# Antibody mutations against a Leptospira YceI family protein

The surface covered by this antibody Fv is made mostly of β-strands. It belongs to a YceI family protein from Leptospira and mixes aromatic and aliphatic side chains with lysines and glutamates.

Target sequence: MKYFALLFLISGITFTSAIRSESKRWTVNSGKVYFKSESSLETITGEGMTVSGWVDGKSKQIYIEVNLKDLKTPNRLQTSHLHDNYLETGLYPLAIFSGSVSEIKEQGEVKATGSLELHGKKKENVSLTGNLKKDSGSLELLSYFTIKLEDYNIQVPQLLIMKINPEIQVKVKLSLISE

Starting design: VH: QVQLVQSGAEVKKPGSSVKVSCKASGGSLSNLVISWVRQAPGQGLEWMGWILPINGAANYAQKFQGRVIITADESSNTAYMELNSLKSEDTAVYYCAKANPPPGSSSIKGIQLYLDIWGQGTMVTVSS VL: DIVLTQTPLSLPVSLGDQASISCRSSQSLVNDFGDELLHWYLQKPGQSPKLLIYKNDYRYSGVPDRFSGSGSGTDFTLKISRVEAEDLGVYFCSQDLYKGRPTFGAGTKLELK

Here is the predicted structure of the unmutated complex.
């Protein structure tokens, strides 16, 4: 009887420590994606708001999905070209990042390594960085990175090569809530 | 965390040159943007130029164009700023400082120049 | 070049006071992502400058929450809710809207009365 009680105390301490490790899963509550092509002759900007996904604090996995169909630029004709000629969103409506993340802290830098699928092409070994800050019971994730259109088989017509920078600057801002 | 350690103070005569070193530790110089900023005694901060060591691109303030050379040596993990044809007005503390380019950036247009880590500064005195 | 005008140039305070420092830009500092590219540094006596606030209102890692940035476009403010002795020094604003031509403000010296 005495050895049973001691074993339970040791197990209880270990069990309590294991239970206090993470169980938090963060889901995207809202998101915004901005992009720009900054050339010497013209700057083209755009944005979209349909972002979903999650980050699992236990497994250190991340899955972010952007529905590209609501992407727009300030110019209606540019928006039509973006969808019909560049991204071909009727065929490839989603951009997907999936992979692993560094430790999730409520303030500071986070890193992610994984794959980015865009325009039907999947690029492996993509490394991204972001900053987290706490905001009234949620987390804000802010990330800046650059993509190359050629990596995703996105063609720029020769007549437009001086107006479109093939290196596209991207800003992502996400609101994450825990489950 | 990256640290930046600069070479020691120098006393120079007008017309000569100075070359200040900035050694990075705790991370590769190639993953950074290195800026050079000076401060004359009792004065404000003055931007001189910056370098992106991954491709060697450098940019210089117009005031220093033709007199300043900014370089980086990956093998020693060290950036350098050389200022030629020194004048007494060049008496200042010279700082190196870093920023982090966004992942995938390889051009001047995507660079962010808010400077999060600074070297200790190098006093350069130009006197006749 | 973009001119940054800081006011006041000298700000005498008592410990525990609220302090407010202005930086006015000769043109808008808003970029195509809607970021406000105005940054704040503190240089304590005998030290290198240290980053406090970037992109108007983002506190750098390790900066106390008594520091806050606000403003938009051309008019920016750094506030310190309760000045402590370690906050004394010279505050500089800086902009990087055009990456070949970043500039600094002239500085605001925060000092005891």
């Amino acid at each position: 009887m005495k050895y049973f009680a001691l074993l339970f105390l040791i197990s209880g301490i270990t069990f309590t420590s294991a239970i206090r490790s993470e169980s938090k899963r963060w889901t995207v509550n809202s998101g915004k994606v901005y992009f720009k092509s900054e050339s010497s002759l013209e700057t083209i900007t755009g944005e979209g708001m349909t972002v979903s996904g999650w980050v699992d604090g236990k497994s250190k996995q991340i899955y972010i999905e952007v529905n590209l169909k609501d992407l727009k630029t300030p110019n209606r004709l540019q928006t039509s070209h973006l969808h019909d000629n560049y991204l071909e969103t009727g065929l490839y409506p989603l951009a997907i990042f999936s992979g692993s993340v560094s430790e999730i802290k409520e303030q500071g830098e986070v890193k992610a390594t994984g794959s980015l699928e865009l325009h039907g092409k999947k690029k492996e070994n993509v490394s991204l960085t972001g900053n987290l800050k706490k905001d009234s019971g949620s987390l804000e994730l802010l990330s800046y990175f650059t993509i190359k259109l050629e990596d995703y088989n996105i063609q720029v017509p020769q007549l437009l090569i001086m107006k479109i920078n093939p290196e596209i600057q991207v800003k992502v801002k996400l609101s994450l809530i825990s489950e | 965390q990256v640290q930046l350690v600069q070479s020691g103070a120098e006393v120079k005569k007008p017309g000569s040159s100075v070359k200040v070193s900035c050694k990075a530790s705790g991370g590769s110089l190639s993953n950074l943007v290195i800026s050079w900023v000076r401060q004359a005694p009792g004065q404000g901060l003055e931007w001189m130029g910056w370098i992106l060591p991954i491709n060697g691109a450098a940019n210089y303030a117009q005031k220093f164009q033709g007199r300043v050379i900014i370089t980086a040596d990956e093998s020693s993990n060290t950036a350098y700023m050389e200022l030629n044809s020194l004048k007494s007005e060049d008496t200042a503390v010279y700082y190196c400082a870093k920023a982090n380019p966004p992942p995938g950036s390889s051009s001047i247009k995507g660079i962010q120049l808010y400077l999060d880590i600074w070297g200790q500064g190098t006093m350069v005195t130009v006197s006749s | 070049d973009i001119v940054l005008t800081q006011t006041p140039l000298s700000l005498p305070v008592s410990l525990g006071d609220q302090a407010s420092i202005s930086c006015r830009s000769s043109q808008s500092l808003v970029n195509d992502f809607g970021d406000e590219l105005l940054h704040w540094y503190l240089q304590k006596p005998g030290q290198s400058p240290k980053l406090l606030i970037y992109k108007n209102d983002y506190r750098y890692s390790g900066v106390p929450d008594r520091f806050s940035g606000s403003g938009s476009g051309t008019d920016f403010t750094l506030k310190i809710s309760r000045v402590e002795a370690e906050d004394l020094g010279v505050y500089f604003c800086s902009q990087d809207l055009y990456k070949g031509r970043p500039t600094f403000g002239a500085g605001t010296k925060l000092e005891l009365k």

All structures and outcomes here are model predictions, not experimental results. Numbering runs sequentially along each chain, without an antibody numbering scheme, and binder residues are marked heavy or light. Each candidate is built on the incumbent, the best design so far, and compared with it.

## Heavy p.Gly110Asn

Heavy Gly110, in CDR-H3, only grazes target Gln169. How is asparagine expected to compare?

Binding is likely much impaired, and the starting design stays. No reliable pose emerges. The loop may need glycine's small size or backbone freedom here.

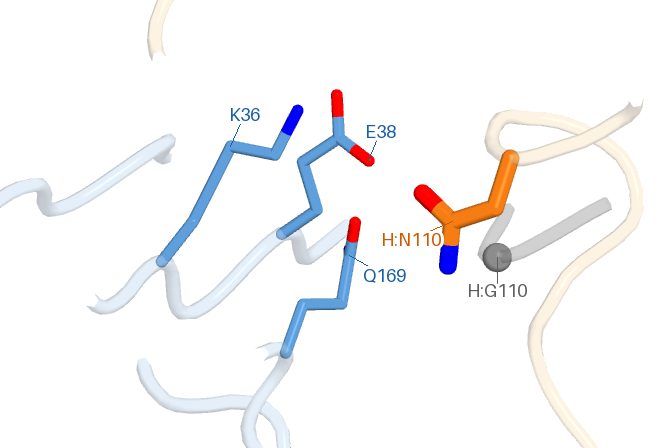
Heavy p.Gly110Asn near target Lys36, Glu38 and Gln169, with the old side chain gray, the new one orange and target residues blue. Here and below, any dashes link polar atoms that lie close in one sampled model; some don't hold up in repeat predictions, and the text doesn't count them.

## Light p.Tyr58Trp

Light Tyr58, in CDR-L2, rests against target Lys133 and Leu142. Which way does affinity move with tryptophan?

Predicted affinity moves upward, and this candidate becomes the incumbent. Light Trp58 keeps those neighbors and adds target Asn131, Leu132 and Glu140. Its broader ring probably covers more of the patch, including the nonpolar stems of the charged side chains.

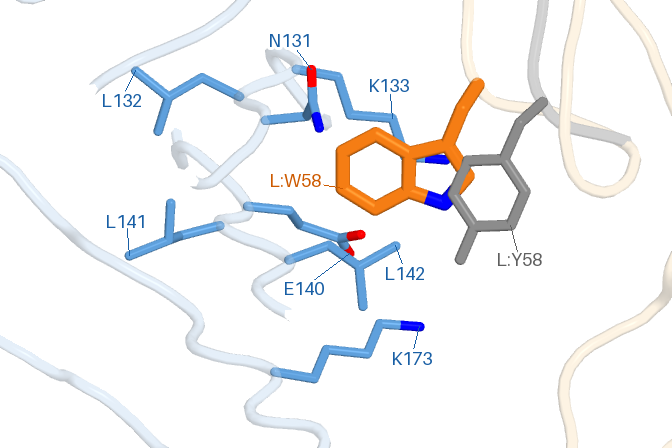
Light p.Tyr58Trp among target Asn131, Leu132, Lys133, Glu140 and Leu142.

## Heavy p.Pro103Thr

Heavy Pro103, in CDR-H3, packs against target Leu128, Thr129 and Phe145 and forms a backbone-to-backbone hydrogen bond with target Thr146. What does threonine do to binding?

Modelled binding becomes much weaker, and the mutation is dropped. Threonine retains only the contact with target Leu128. Proline's ring likely both fills this spot and holds the backbone in position for hydrogen bonding.

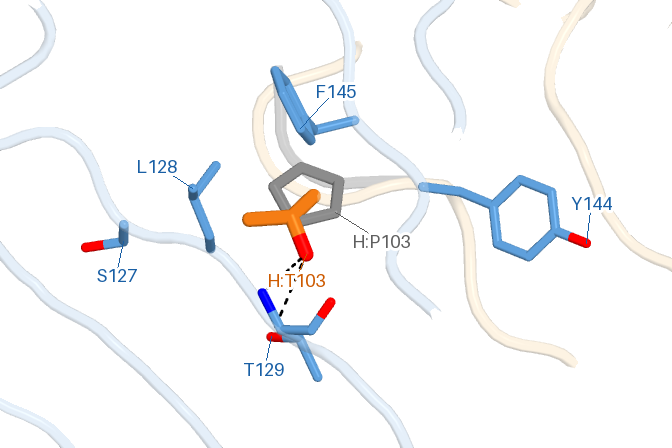
Heavy p.Pro103Thr beside target Leu128, Thr129 and Phe145.

## Heavy p.Ser106Thr

Heavy Ser106, in CDR-H3, hydrogen-bonds to target Glu167. What outcome is expected with threonine?

Binding is likely far poorer, so the incumbent stands. The candidate cannot be placed with confidence. Threonine still offers a hydroxyl, and the contacts do not explain the loss.

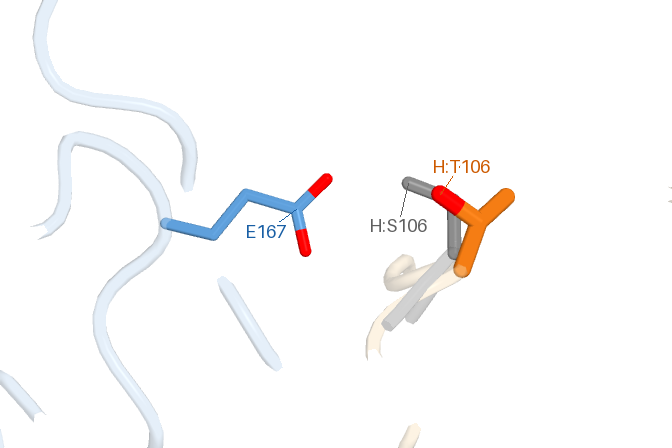
Heavy p.Ser106Thr near target Glu167, overlaid on the incumbent's pose.

## Heavy p.Pro103Tyr / light p.Phe33Asp

Heavy Pro103 sits against target Leu128, Thr129 and Phe145. Light Phe33, in CDR-L1, nestles among target Tyr34, Phe35, Lys36, Tyr144, Gln169, Val170 and Lys171. Where does affinity go with tyrosine and aspartate in their respective places?

Computed affinity falls steeply, and neither mutation is kept. There is no dependable pose. Losing proline's constraint could be costly, as could putting a charge in an aromatic ring's place, but the pair does not separate these effects.

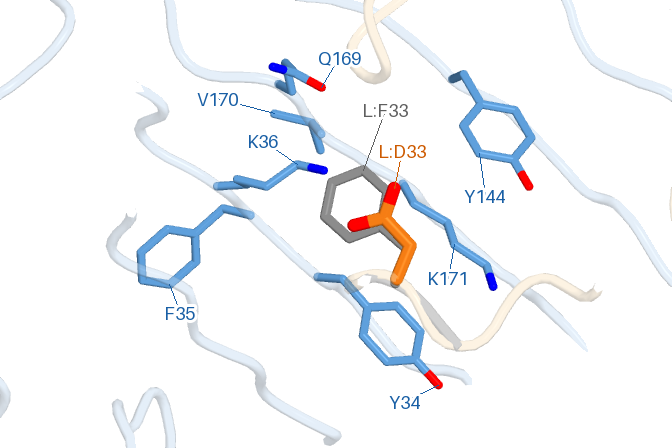
Light p.Phe33Asp overlaid on the incumbent's pose, with target Tyr34, Phe35, Lys36, Tyr144 and Lys171.

## Light p.Phe33Ala

Besides its extensive packing, light Phe33 makes a backbone hydrogen bond with target Lys171. What follows from trimming it to alanine?

Binding is predicted to become much weaker, and phenylalanine stays. The model finds no convincing pose. Since this mutation stands alone and adds no charge, it suggests that the ring itself is an anchor.

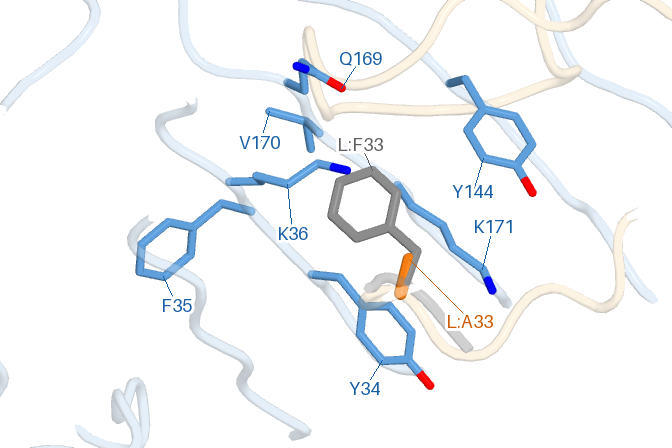
Light p.Phe33Ala overlaid on the incumbent's pose, with target Tyr34, Phe35, Tyr144, Val170 and Lys171.

## Light p.Leu37Val

Light Leu37, in CDR-L1, has no consistent contact with the target. How is valine expected to fare?

Binding is likely severely impaired, and the candidate is set aside. Its pose is uncertain, and target contacts offer no explanation. Leucine may support the loop from within, in a way the shorter, β-branched valine cannot.

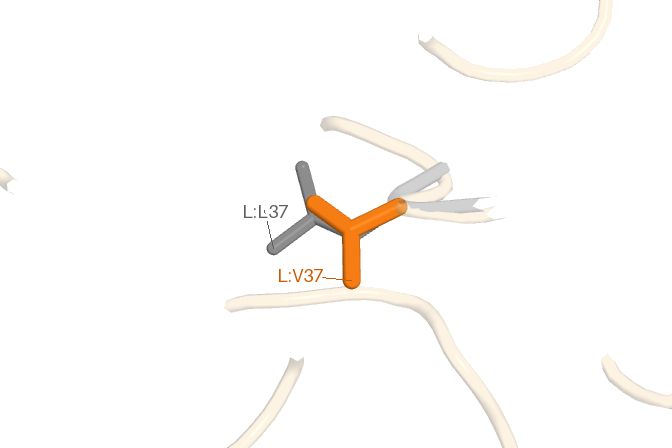
Light p.Leu37Val overlaid on the incumbent's pose, with no target residue close enough to draw.

## Light p.Asp35Glu

Light Asp35, in CDR-L1, forms a salt bridge with target Lys171 and both packs against and hydrogen-bonds to target Tyr144. In which direction does glutamate move affinity?

Predicted affinity moves sharply downward, so aspartate remains. No trustworthy pose results. The charge is the same, which suggests that the extra methylene carries the carboxylate out of position.

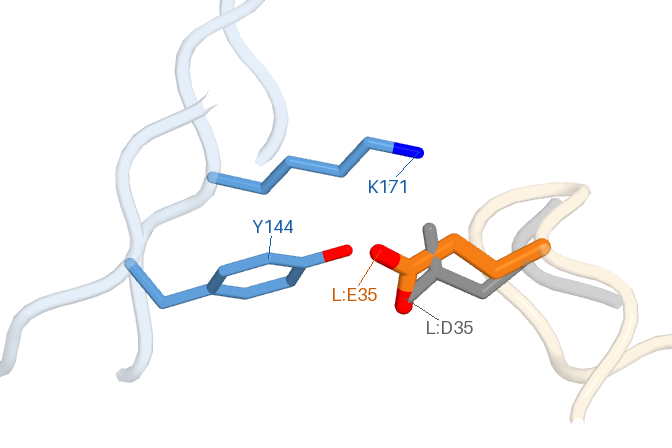
Light p.Asp35Glu near target Tyr144 and Lys171, overlaid on the incumbent's pose.

## Light p.Tyr60Arg

Light Tyr60, in CDR-L2, has a backbone hydrogen bond with target Gln107, a loop residue. What consequence does arginine have?

Computed binding becomes far weaker, and the incumbent holds. The complex is not modelled confidently. A backbone bond alone does not explain this; the ring may help shape CDR-L2, or a positive charge may be unwelcome.

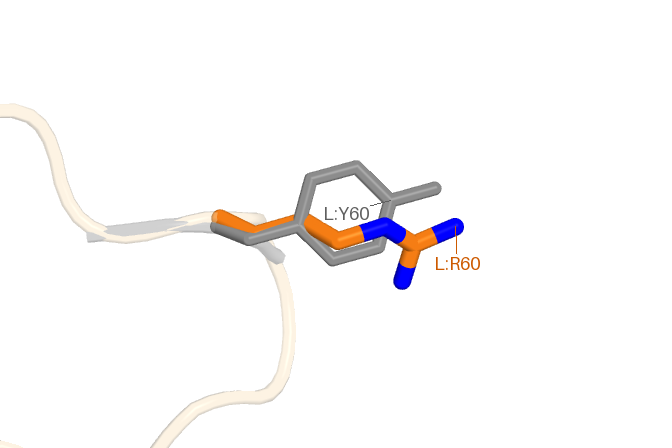
Light p.Tyr60Arg overlaid on the incumbent's pose, with no target residue within drawing range.

## Heavy p.Ser106Thr / light p.Tyr54Phe

Heavy Ser106 hydrogen-bonds to target Glu167, and light Tyr54, a framework residue, to target Asn131. What is expected when threonine and phenylalanine replace them together?

Binding is likely improved, and both mutations enter the incumbent. Heavy Thr106 keeps the bond to target Glu167, light Phe54 packs against target Asn131, and light Trp58 gains target Leu141.

Heavy p.Ser106Thr alone fared badly on the same background, so the light mutation makes the difference in this setting. Removing the hydroxyl may let the neighboring CDR-L2 settle more closely. Phenylalanine is untested without the threonine, whose own benefit is unproven.

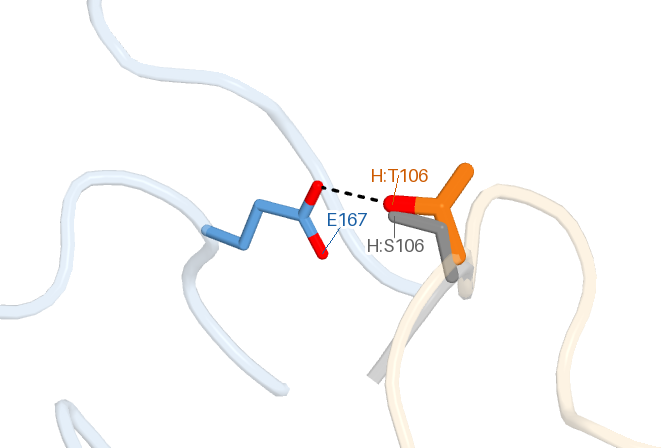
Heavy p.Ser106Thr beside target Glu167.

## Light p.Phe54Tyr / light p.Arg59His

Light Phe54 leans on target Asn131, while light Arg59, in CDR-L2, packs against and hydrogen-bonds to target Gln107. Which way does affinity go with tyrosine and histidine?

Modelled affinity drops a long way, and both are discarded. Tyrosine scarcely reaches target Asn131, and histidine touches target Gln107 without the hydrogen bond. Elsewhere, heavy Pro103 loses target Thr129, heavy Gln112 loses target Tyr144, and light Trp58 loses target Leu141.

The whole interface seems to shift. This fits the earlier poor result for light Tyr54 alongside heavy Thr106, though histidine's shorter reach may also contribute.

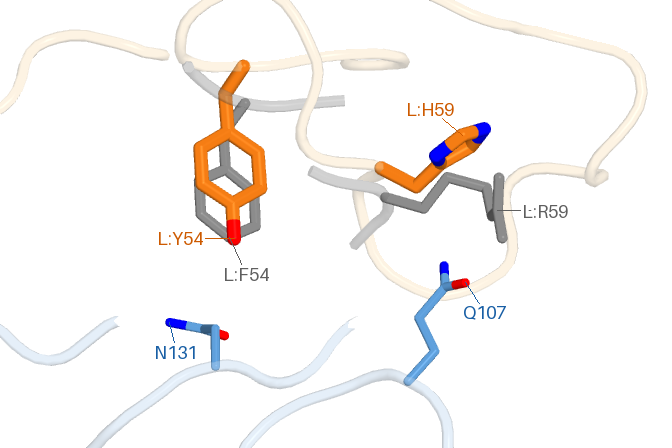
Light p.Phe54Tyr / light p.Arg59His with target Asn131 and Gln107.

## Heavy p.Ser105Phe

Heavy Ser105, in CDR-H3, makes a backbone hydrogen bond with target Thr146. How does phenylalanine affect binding?

Predicted binding becomes weaker, so serine stays. The ring packs against target Tyr144, Phe145, Thr146 and Gln169, but the hydrogen bond disappears. Heavy Pro102 also loses target Phe145, and heavy Gln112 loses target Tyr144. The bulky group probably gains its contacts by displacing the rest of the loop.

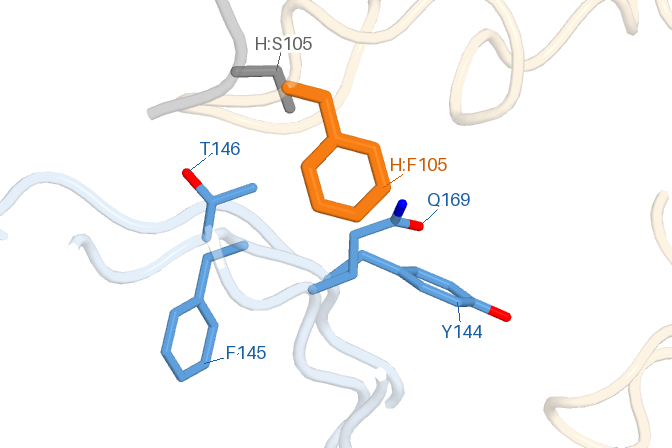
Heavy p.Ser105Phe against target Tyr144, Phe145, Thr146 and Gln169.

## Light p.Gly34Glu

Light Gly34, in CDR-L1, just brushes target Lys171. How is glutamate expected to compare?

Binding is likely improved, making this candidate the incumbent. Light Glu34 forms a salt bridge with target Lys32, and it packs against and hydrogen-bonds to target Tyr34. A long acidic side chain appears to reach partners that glycine leaves unused.

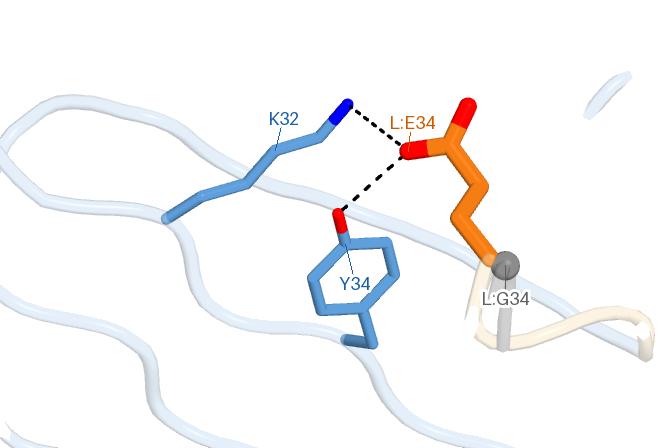
Light p.Gly34Glu with target Lys32 and Tyr34.

## Light p.Glu34Ala / light p.Asp35Thr

Light Glu34 engages target Lys32 and Tyr34, and light Asp35 engages target Tyr144 and Lys171. Where do alanine and threonine take affinity?

Computed affinity goes steeply down, and both acids are retained. Alanine merely packs against target Tyr34. Threonine hydrogen-bonds to target Tyr144 and Lys171, but the salt bridges at both positions are gone, as is the bond from light Lys55 to target Tyr144. Neutral groups probably complement these lysines poorly, although neither mutation can be blamed separately.

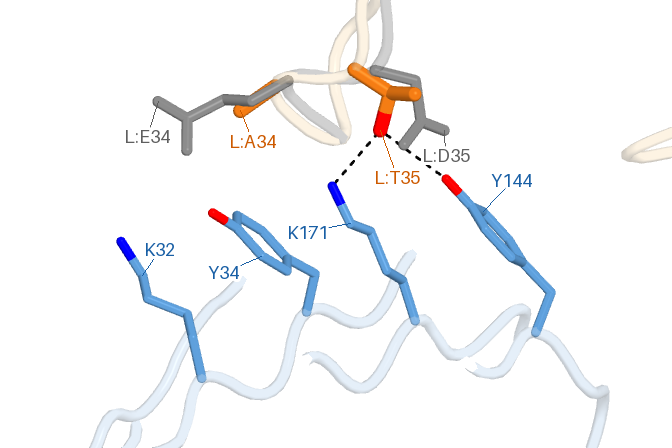
Light p.Glu34Ala / light p.Asp35Thr near target Lys32, Tyr34, Tyr144 and Lys171.

## Heavy p.Ser105Thr

Heavy Ser105 meets target Thr146 through a backbone hydrogen bond. What consequence does threonine have here?

Predicted binding is essentially unchanged, and the incumbent keeps its place. Threonine preserves the bond and adds packing against the same residue. The position seems to have room for a methyl group without profiting from it.

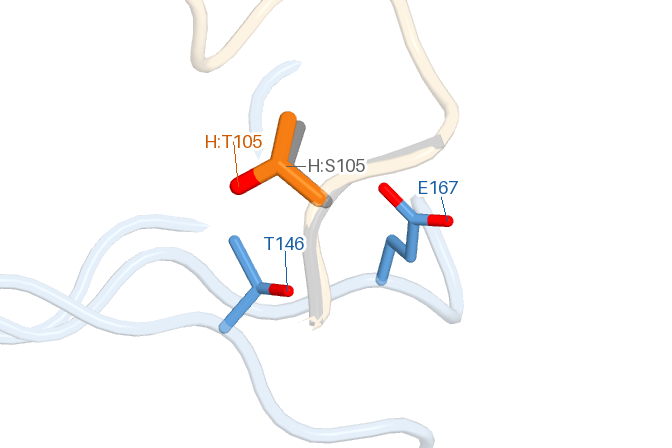
Heavy p.Ser105Thr near target Thr146 and Glu167.

## The resulting design

The best design carries heavy p.Ser106Thr / light p.Gly34Glu / light p.Tyr54Phe / light p.Tyr58Trp. Its predicted binding is far better than the starting design's, and its interface is modelled with confidence.

Final sequence: VH: QVQLVQSGAEVKKPGSSVKVSCKASGGSLSNLVISWVRQAPGQGLEWMGWILPINGAANYAQKFQGRVIITADESSNTAYMELNSLKSEDTAVYYCAKANPPPGSTSIKGIQLYLDIWGQGTMVTVSS VL: DIVLTQTPLSLPVSLGDQASISCRSSQSLVNDFEDELLHWYLQKPGQSPKLLIFKNDWRYSGVPDRFSGSGSGTDFTLKISRVEAEDLGVYFCSQDLYKGRPTFGAGTKLELK

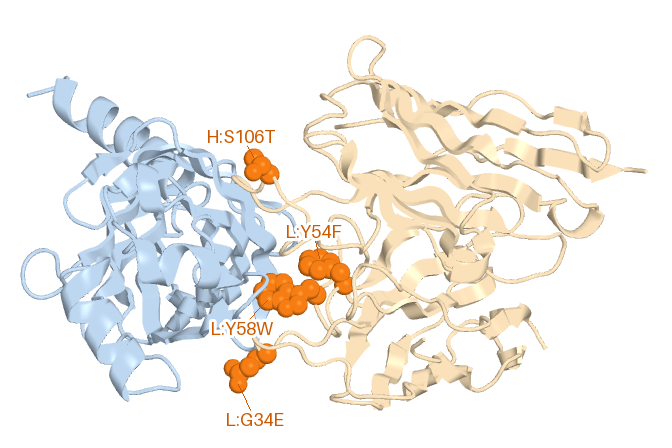
The whole final complex, with the target pale blue, the binder pale orange and side chains that differ from the start as orange spheres.

## What this target wants

The predictions favor aromatic anchors flanked by well-placed charges. In CDR-L1, light Phe33 fills the patch around target Tyr34, Tyr144 and Val170, while acidic light Asp32, Glu34 and Asp35 pair with target Lys36, Lys32 and Lys171, respectively. Around CDR-L2, they favor a broad ring at light 58 against target Lys133 and Leu142, and phenylalanine at light 54, at least alongside heavy Thr106.

In CDR-H3, the preferred residues are proline at heavy 103 against target Phe145, a small side chain at heavy 105 beside target Thr146, and a hydroxyl at heavy 106 for target Glu167.

The predictions argue against shrinking light Phe33, lengthening light Asp35, neutralizing light Glu34 and Asp35 together, or putting a bulky ring at heavy 105. They also favor keeping heavy Gly110, light Leu37 and light Tyr60, which touch the target little or not at all but may hold the binding loops in shape.